Designing a nanobody against a Ruminococcus SpoVG family protein

The chemical problem on this SpoVG family protein from Ruminococcus is a mixed surface. The site spans strands and loops, with aromatic and aliphatic side chains lying among charged groups and exposed backbone. A binder has to cover the greasy parts while replacing the hydrogen bonds that the polar parts would otherwise make with water.

The target sequence is: MAQNTNYKGTKNNNQKKKLPYIKVRIDKLVDIDNCNTKAFASVTVGGAVAIHGIRVMNSRKGLFVAMPASNYVDENGETKFSEIAHPISKESRDMLNSKVMEVYHQALDEQQSEKETEDMSEDESESFTQSM

The starting nanobody (VHH) is: DVQLVESGGGLVQPGGSLRLSCAASGFTISNFDMGWFRQAPGKEREFIGAIDRNGGSTFYAVSVKGRFTISRDNSKNTLYLQMNSLRPEDTAVYYCAASLGPNISREEYVDYWGQGTLVTVSS

The two are predicted to dock like this:
């Protein structure tokens, strides 16, 4: 049984690590008045790792991206907060934040467009109901 | 209108007990993690404990663990804080908090705040 194997060259930008490609998905837009949580999101890193439980949140300083996190008690008995999954450099954090925000705003625009289309459809047609 | 309204605060002697309630309106707490914070005079607000939306998991700051118990009654849309063995350092305004996501222990992750109820522990 013969296997047809085509080798494709590996792109390797030697000595300088490029940031991995990330793909963002908005899992849910939060449509609750005055709620600081605006959306839940997931990211896929380099096509290999998925991170769930990311939130787009409002604060006094504006919208921010909250990474998944947990609490633990340190050896001094103090409660600590630690991100479970997070970017490890300023450059990677800025990239992830920007991409999440971009996809979030796209999702908002799509939701607004759906509402405007529904309103126009309602105005254009009066459906009759025939119960027989 | 979303509201969280705490009640049950007051003056209590050291070693005493007090039970706080937090009644929610304008939303159902069943979809929220709930928690308590407190702020002593001249200090920053501190997290004291939380209970997840499923009611099975609680987490407490070390300063209150073993003395305070958080519970929730989703059918009454109410969060509770039972405070036992109270100490003068427990004197603070106590705040109810709700978060649609996990990790309510950080103020930035809180979606809704109550107005607070004063607890004074003094002989």
């Amino acid at each position: 049984m013969a296997q047809n194997t085509n080798y494709k060259g590996t792109k390797n930008n030697n000595q300088k690590k490029k940031l991995p490609y990330i793909k963002v998905r908005i899992d849910k837009l939060v449509d609750i008045d005055n709620c600081n949580t605006k959306a839940f999101a997931s990211v896929t890193v380099g096509g290999a790792v998925a991170i769930h439980g990311i939130r787009v949140m409002n604060s006094r300083k504006g919208l921010f991206v909250a990474m998944p996190a947990s609490n633990y008690v340190d050896e001094n008995g103090e409660t600590k907060f630690s991100e479970i999954a997070h970017p490890i450099s300023k450059e990677s954090r800025d990239m992830l934040n920007s991409k999440v925000m971009e996809v979030y705003h796209q999702a908002l625009d799509e939701q607004q467009s759906e509402k405007e289309t529904e309103d126009m459809s309602e105005d254009e047609s009066e459906s009759f109901t025939q119960s027989m | 209108d979303v509201q969280l309204v705490e009640s049950g605060g007051g003056l209590v002697q050291p070693g005493g007990s007090l039970r706080l309630s937090c009644a929610a309106s304008g939303f159902t707490i069943s979809n929220f993690d709930m928690g308590w914070f407190r702020q002593a005079p001249g200090k920053e607000r501190e997290f004291i404990g939380a209970i997840d939306r499923n009611g099975g998991s609680t987490f407490y700051a070390v300063s209150v663990k073993g003395r305070f118990t958080i519970s929730r009654d989703n059918s009454k849309n109410t969060l509770y804080l039972q405070m036992n063995s109270l100490r003068p350092e427990d004197t603070a305004v106590y705040y109810c908090a709700a978060s649609l996501g996990p990790n309510i222990s950080r103020e930035e992750y809180v979606d809704y705040w109550g107005q607070g109820t004063l607890v004074t522990v003094s002989s």

All the structures and binding outcomes here come from computation, and none has been measured. Residues are numbered sequentially along each chain, not by an antibody scheme. Every edit is made in the binder and compared with the baseline, meaning the best design so far.

In the starting model, CDR3 makes most of the contacts, reaching from the target loop around C35 across target R55 to target F64, A66 and F81. Binder F59 in CDR2 and V62 in the framework rest against the target strands that carry N71, V73, G77 and T79.

Trial 1 is N103->D in CDR3, and computed binding goes down sharply. The asparagine hydrogen bonds to the backbone of target A69 and lies against target A69 and F81, whereas the aspartate variant cannot be placed with confidence. Aspartate has nearly the same shape, so the likely trouble is its charge or the loss of the amide's hydrogen bond donor.

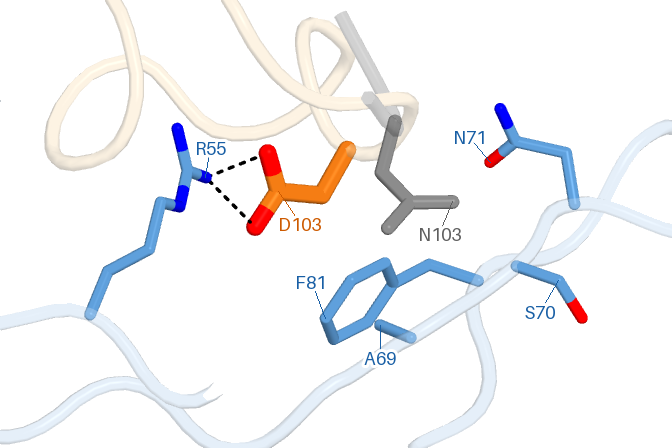
N103->D, with the old side chain in gray, the new one in orange, and target R55, A69, S70, N71 and F81 in blue. Only one of the repeated predictions is pictured each time, with dashes for its possible hydrogen bonds; some don't hold up in repeat predictions, and the text doesn't count them.

Trial 2, P102->V in CDR3, is predicted to impair binding. The proline's backbone hydrogen bonds to target R55, while valine only grazes target A69. Binder N103 also trades its bond to the A69 backbone for one to target N71, suggesting that the loop settles differently without the proline ring.

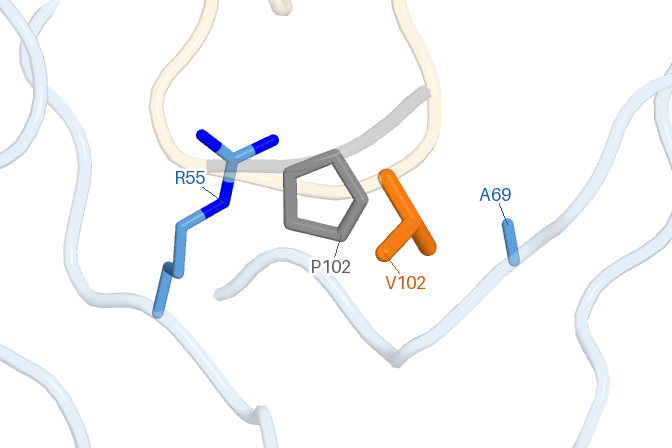
P102->V beside target R55 and A69.

Trial 3 makes R53->K in CDR2, and computed binding is essentially unchanged. Neither side chain keeps up a contact with the target, and the positive charge is conserved. The baseline keeps arginine.

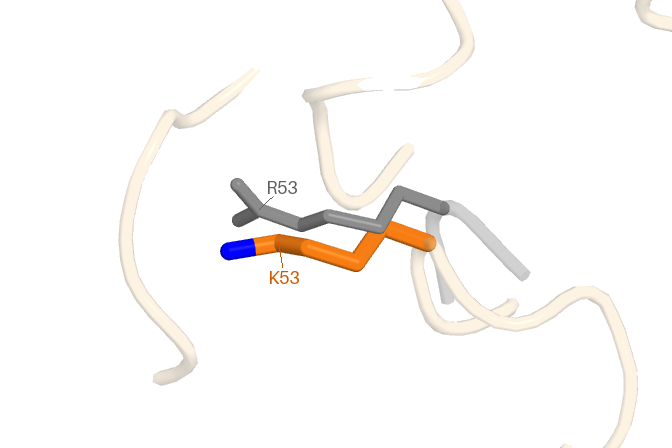
R53->K, with no target residue near enough to draw.

In trial 4, E108->F in CDR3 is far inferior by the score. The glutamate only brushes target M57 and F64, and with phenylalanine there is no reliable model of the complex. Those hydrophobic neighbors might seem to invite a ring, but a rigid, bulky one may not fit.

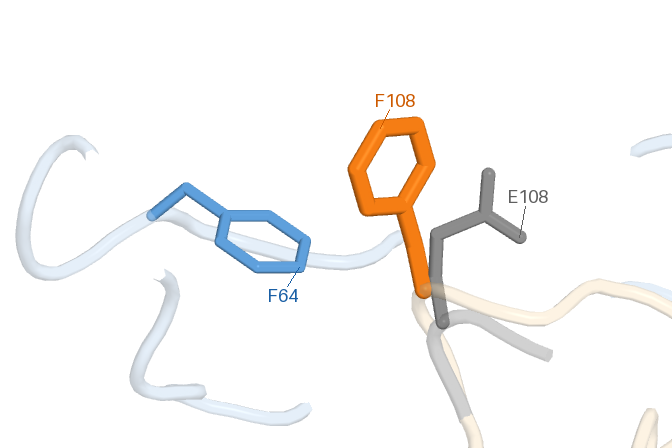
E108->F next to target F64.

Trial 5 tries Y109->W in CDR3, which is predicted to impair binding severely. Tyrosine nestles against target F64, A66 and F81, a patch well suited to an aromatic ring. The tryptophan variant has no convincing placement, perhaps because its fused rings are the wrong size or shape for that space.

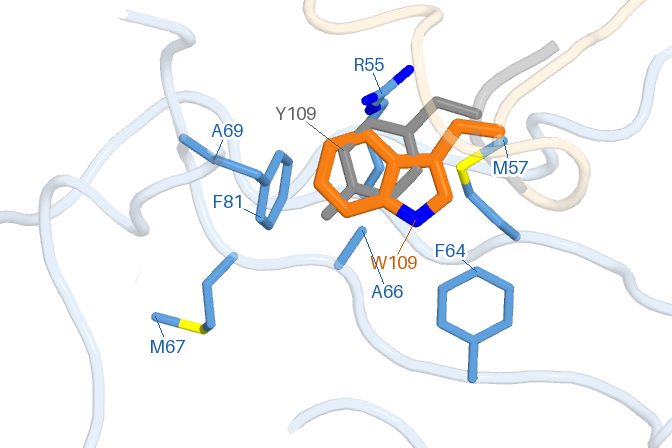
Y109->W among target residues including R55, F64, A66 and F81.

Trial 6, E108->R, comes out about level with the baseline. Arginine leans on target F64, which glutamate hardly reaches, but the edit is not carried forward. Since reversing the charge is tolerated and phenylalanine is not, this position may need a flexible, water-friendly side chain more than a particular charge.

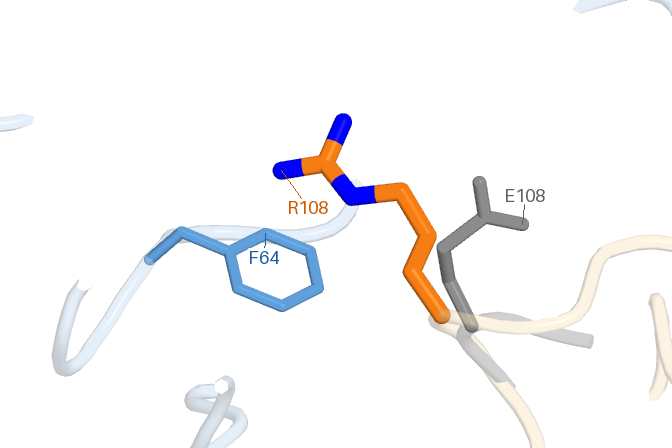
E108->R next to target F64.

With L100->S in CDR3, trial 7 sends computed binding down steeply. Leucine sits against V30, C35 and T37 in the target loop, and the serine variant finds no dependable binding mode. A small hydroxyl side chain probably cannot replace the nonpolar surface that leucine buries there.

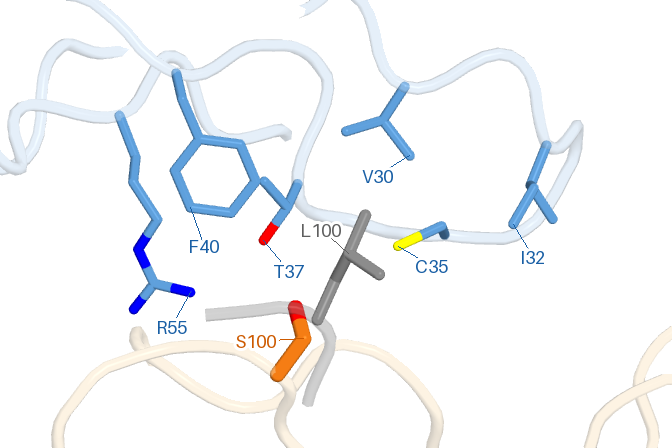
L100->S with target V30, I32, C35, T37, F40 and R55.

Trial 8 is V110->H in CDR3, and it is superior by the score. Both residues make the same backbone hydrogen bond to target N36, so the differences lie elsewhere. Binder framework residue F47 now meets target T79, binder I104 meets target A69, and binder N103 gains a backbone hydrogen bond to target N71. In exchange, N103 gives up its bond and packing with A69, and binder P102 loses its bond to target R55. Histidine seems to act indirectly, by changing how the loop is seated. This design becomes the baseline.

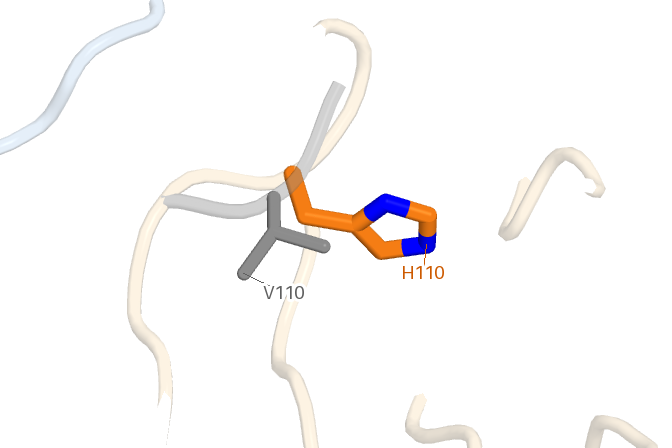
V110->H, with no target residue within drawing range.

Trial 9, D111->L in CDR3, is predicted to impair binding greatly. The aspartate touches target C35 and hydrogen bonds to the backbone of target N36 and T37, as well as to the T37 side chain. Leucine's side chain can make none of those bonds, which plausibly explains why the variant has no trustworthy bound structure.

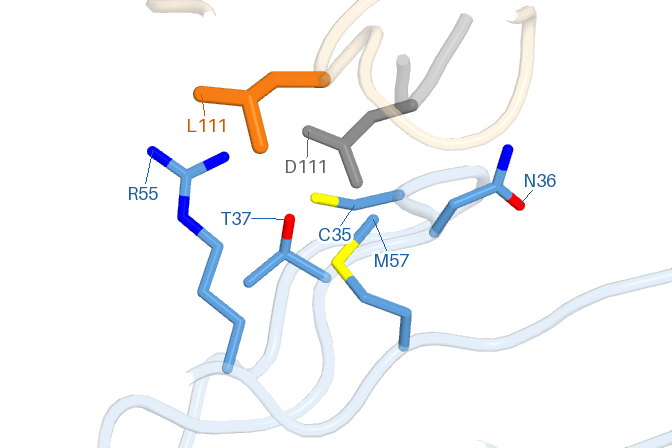
D111->L with target C35, N36, T37, R55 and M57.

In trial 10, P102->A takes computed binding down a long way. In this baseline proline only skims target R55, as does alanine, but binder L100 loses contact with target C35. Direct contacts hardly explain so large a drop. Taken with the valine result, it suggests that proline matters for the shape of CDR3.

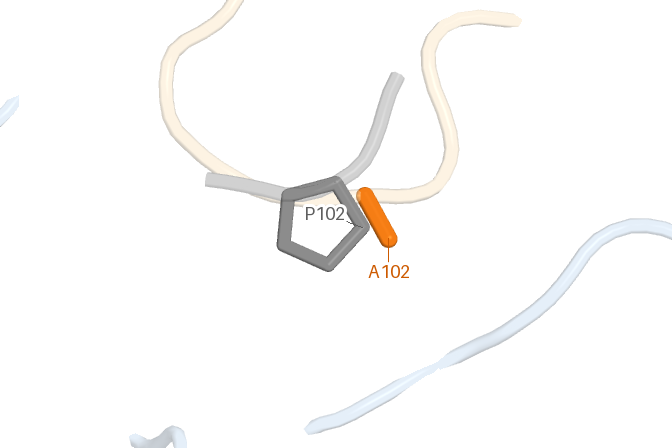
P102->A, with no target residue close enough to show.

Trial 11 makes Y109->N, and the result is far inferior by the score. The baseline tyrosine lies against target A66 and F81, and its backbone hydrogen bonds to target R55. With asparagine, the binder's position becomes uncertain. The backbone bond remains possible in principle, so the missing ring is the likelier cause.

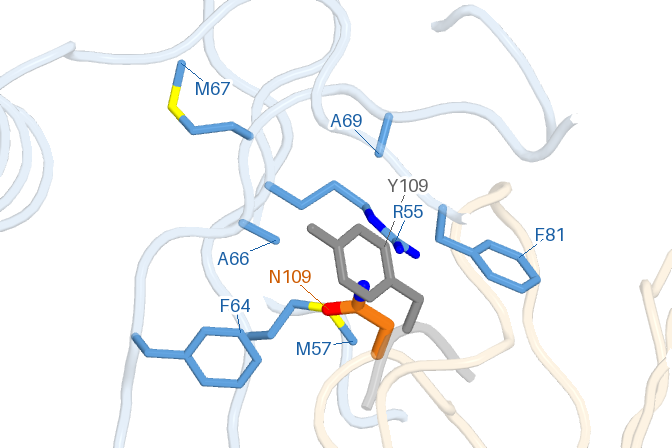
Y109->N amid target residues including R55, F64, A66 and F81.

Trial 12, Y109->A, also brings a large fall in computed binding. A methyl group cannot cover target A66 and F81 as the ring does, and no credible complex emerges. With larger, more polar and smaller replacements all faring badly, the patch appears to select a ring of about tyrosine's size.

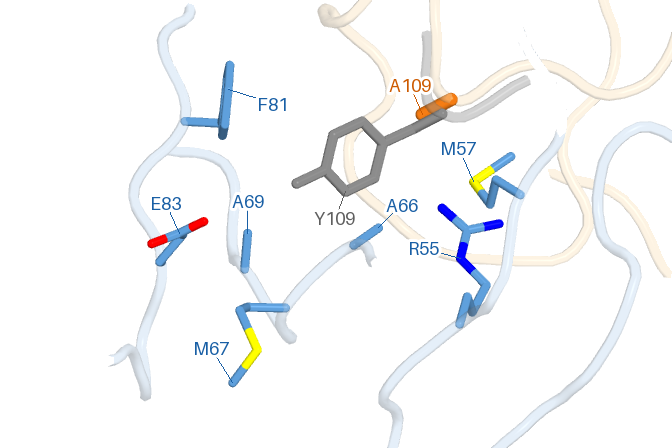
Y109->A with nearby target residues including R55, A66, F81 and E83.

Trial 13 repeats N103->D, now alongside H110, and it is again predicted to impair binding heavily. Here the asparagine's only steady contact is a backbone hydrogen bond to target N71, yet the aspartate variant still cannot be positioned reliably. That contact does not explain the loss, though a negative charge here may unsettle the loop in both backgrounds.

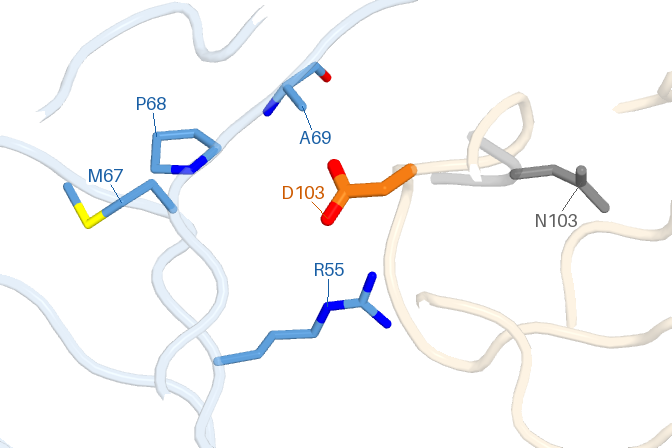
N103->D laid onto the earlier design's pose, with target R55, M67, P68 and A69.

Trial 14 is S105->G in CDR3, and computed binding goes down. Serine hydrogen bonds to target N71 through both backbone and side chain, and also to the backbone of target K80. Glycine holds no lasting contact, and binder L100 slips off target C35. Losing the hydroxyl and loosening the loop could both contribute.

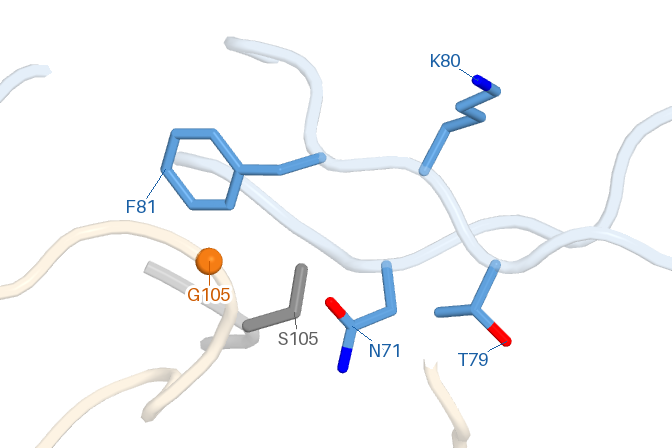
S105->G with target N71, T79, K80 and F81.

In trial 15, G101->Y in CDR3 proves greatly inferior by the score. Glycine makes only glancing contact with target R55, and the tyrosine variant yields no well-defined complex. There may be no room for a large side chain, or the loop may need backbone angles that glycine adopts most easily.

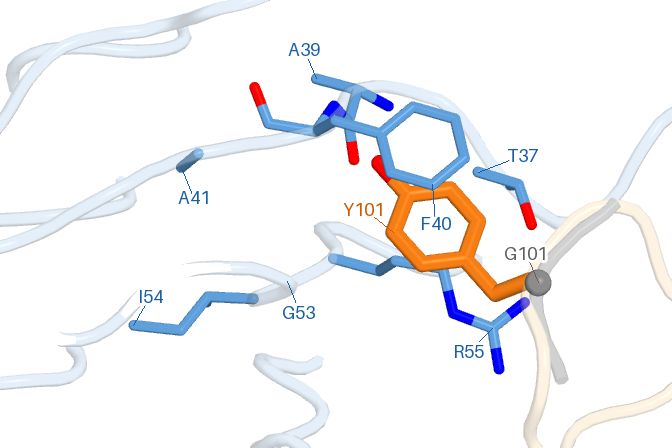
G101->Y laid onto the earlier design's pose, near target residues including T37, F40, I54 and R55.

Trial 16, S105->P, is predicted to impair binding. Proline presses against target N71, T79 and F81, but serine's hydrogen bonds disappear and binder I104 loses contact with target S70. As with glycine, the likely cost is the polar bonding, which the new packing does not seem to repay.

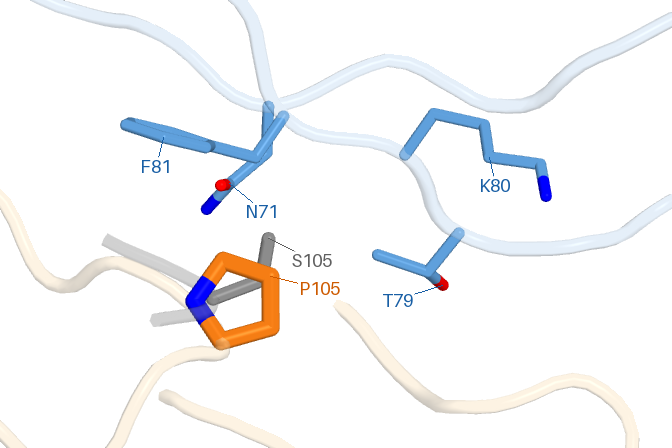
S105->P with target N71, T79, K80 and F81.

Trial 17 makes D33->E in the binder's CDR1, and computed binding goes up. Neither residue has a persistent contact with the target, so the contacts do not explain the gain. The longer side chain might influence the binder's own loops, but that is conjecture. The edit is kept.

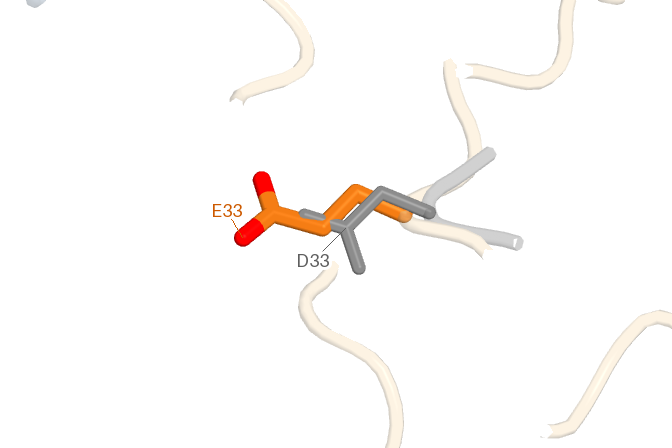
Binder D33->E, with no target residue near enough to appear.

The best design overall is V110->H + D33->E. It is far superior to the start by the score, and its interface is predicted with moderate confidence.

Its sequence is: DVQLVESGGGLVQPGGSLRLSCAASGFTISNFEMGWFRQAPGKEREFIGAIDRNGGSTFYAVSVKGRFTISRDNSKNTLYLQMNSLRPEDTAVYYCAASLGPNISREEYHDYWGQGTLVTVSS

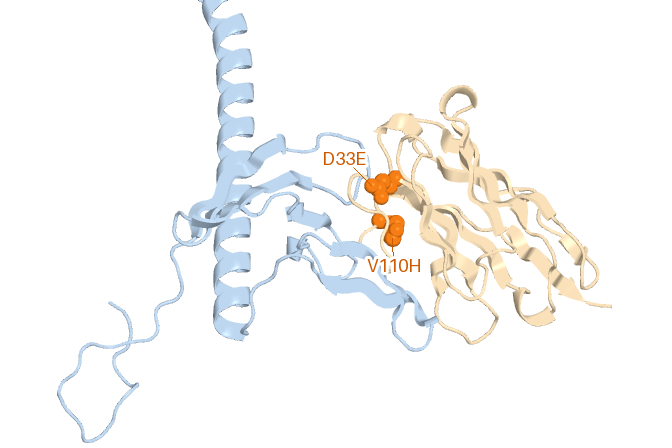
The whole final complex, with the target in pale blue, the binder in pale orange and the changed side chains, E33 and H110, as orange spheres.

For this target, the predictions favor a CDR3 that combines fitted hydrophobic side chains with precise polar ones. At the target loop, they favor leucine at binder 100, which in the final model lies against target V30, C35, T37 and F40. Beside it they favor aspartate at binder 111, hydrogen bonding to target N36 and T37 and forming a salt bridge with target R55. On the strands, they favor tyrosine at binder 109 over target F64 and A66, with a neutral asparagine at binder 103 and a hydroxyl at binder 105 near target N71. Binder F47, F59, V62, I104 and Y112 add modelled packing, though no edit tests them.

The predictions also favor keeping binder G101 and P102, probably for loop shape. They argue against a small polar residue at binder 100, an acid at 103, loss of the hydroxyl at 105, phenylalanine at 108, resizing the ring at 109 and a hydrophobe at 111. Both predicted gains, histidine at 110 and glutamate at 33, involve side chains with no steady target contact of their own, so the favored approach is to preserve the main contacts and vary the positions around them.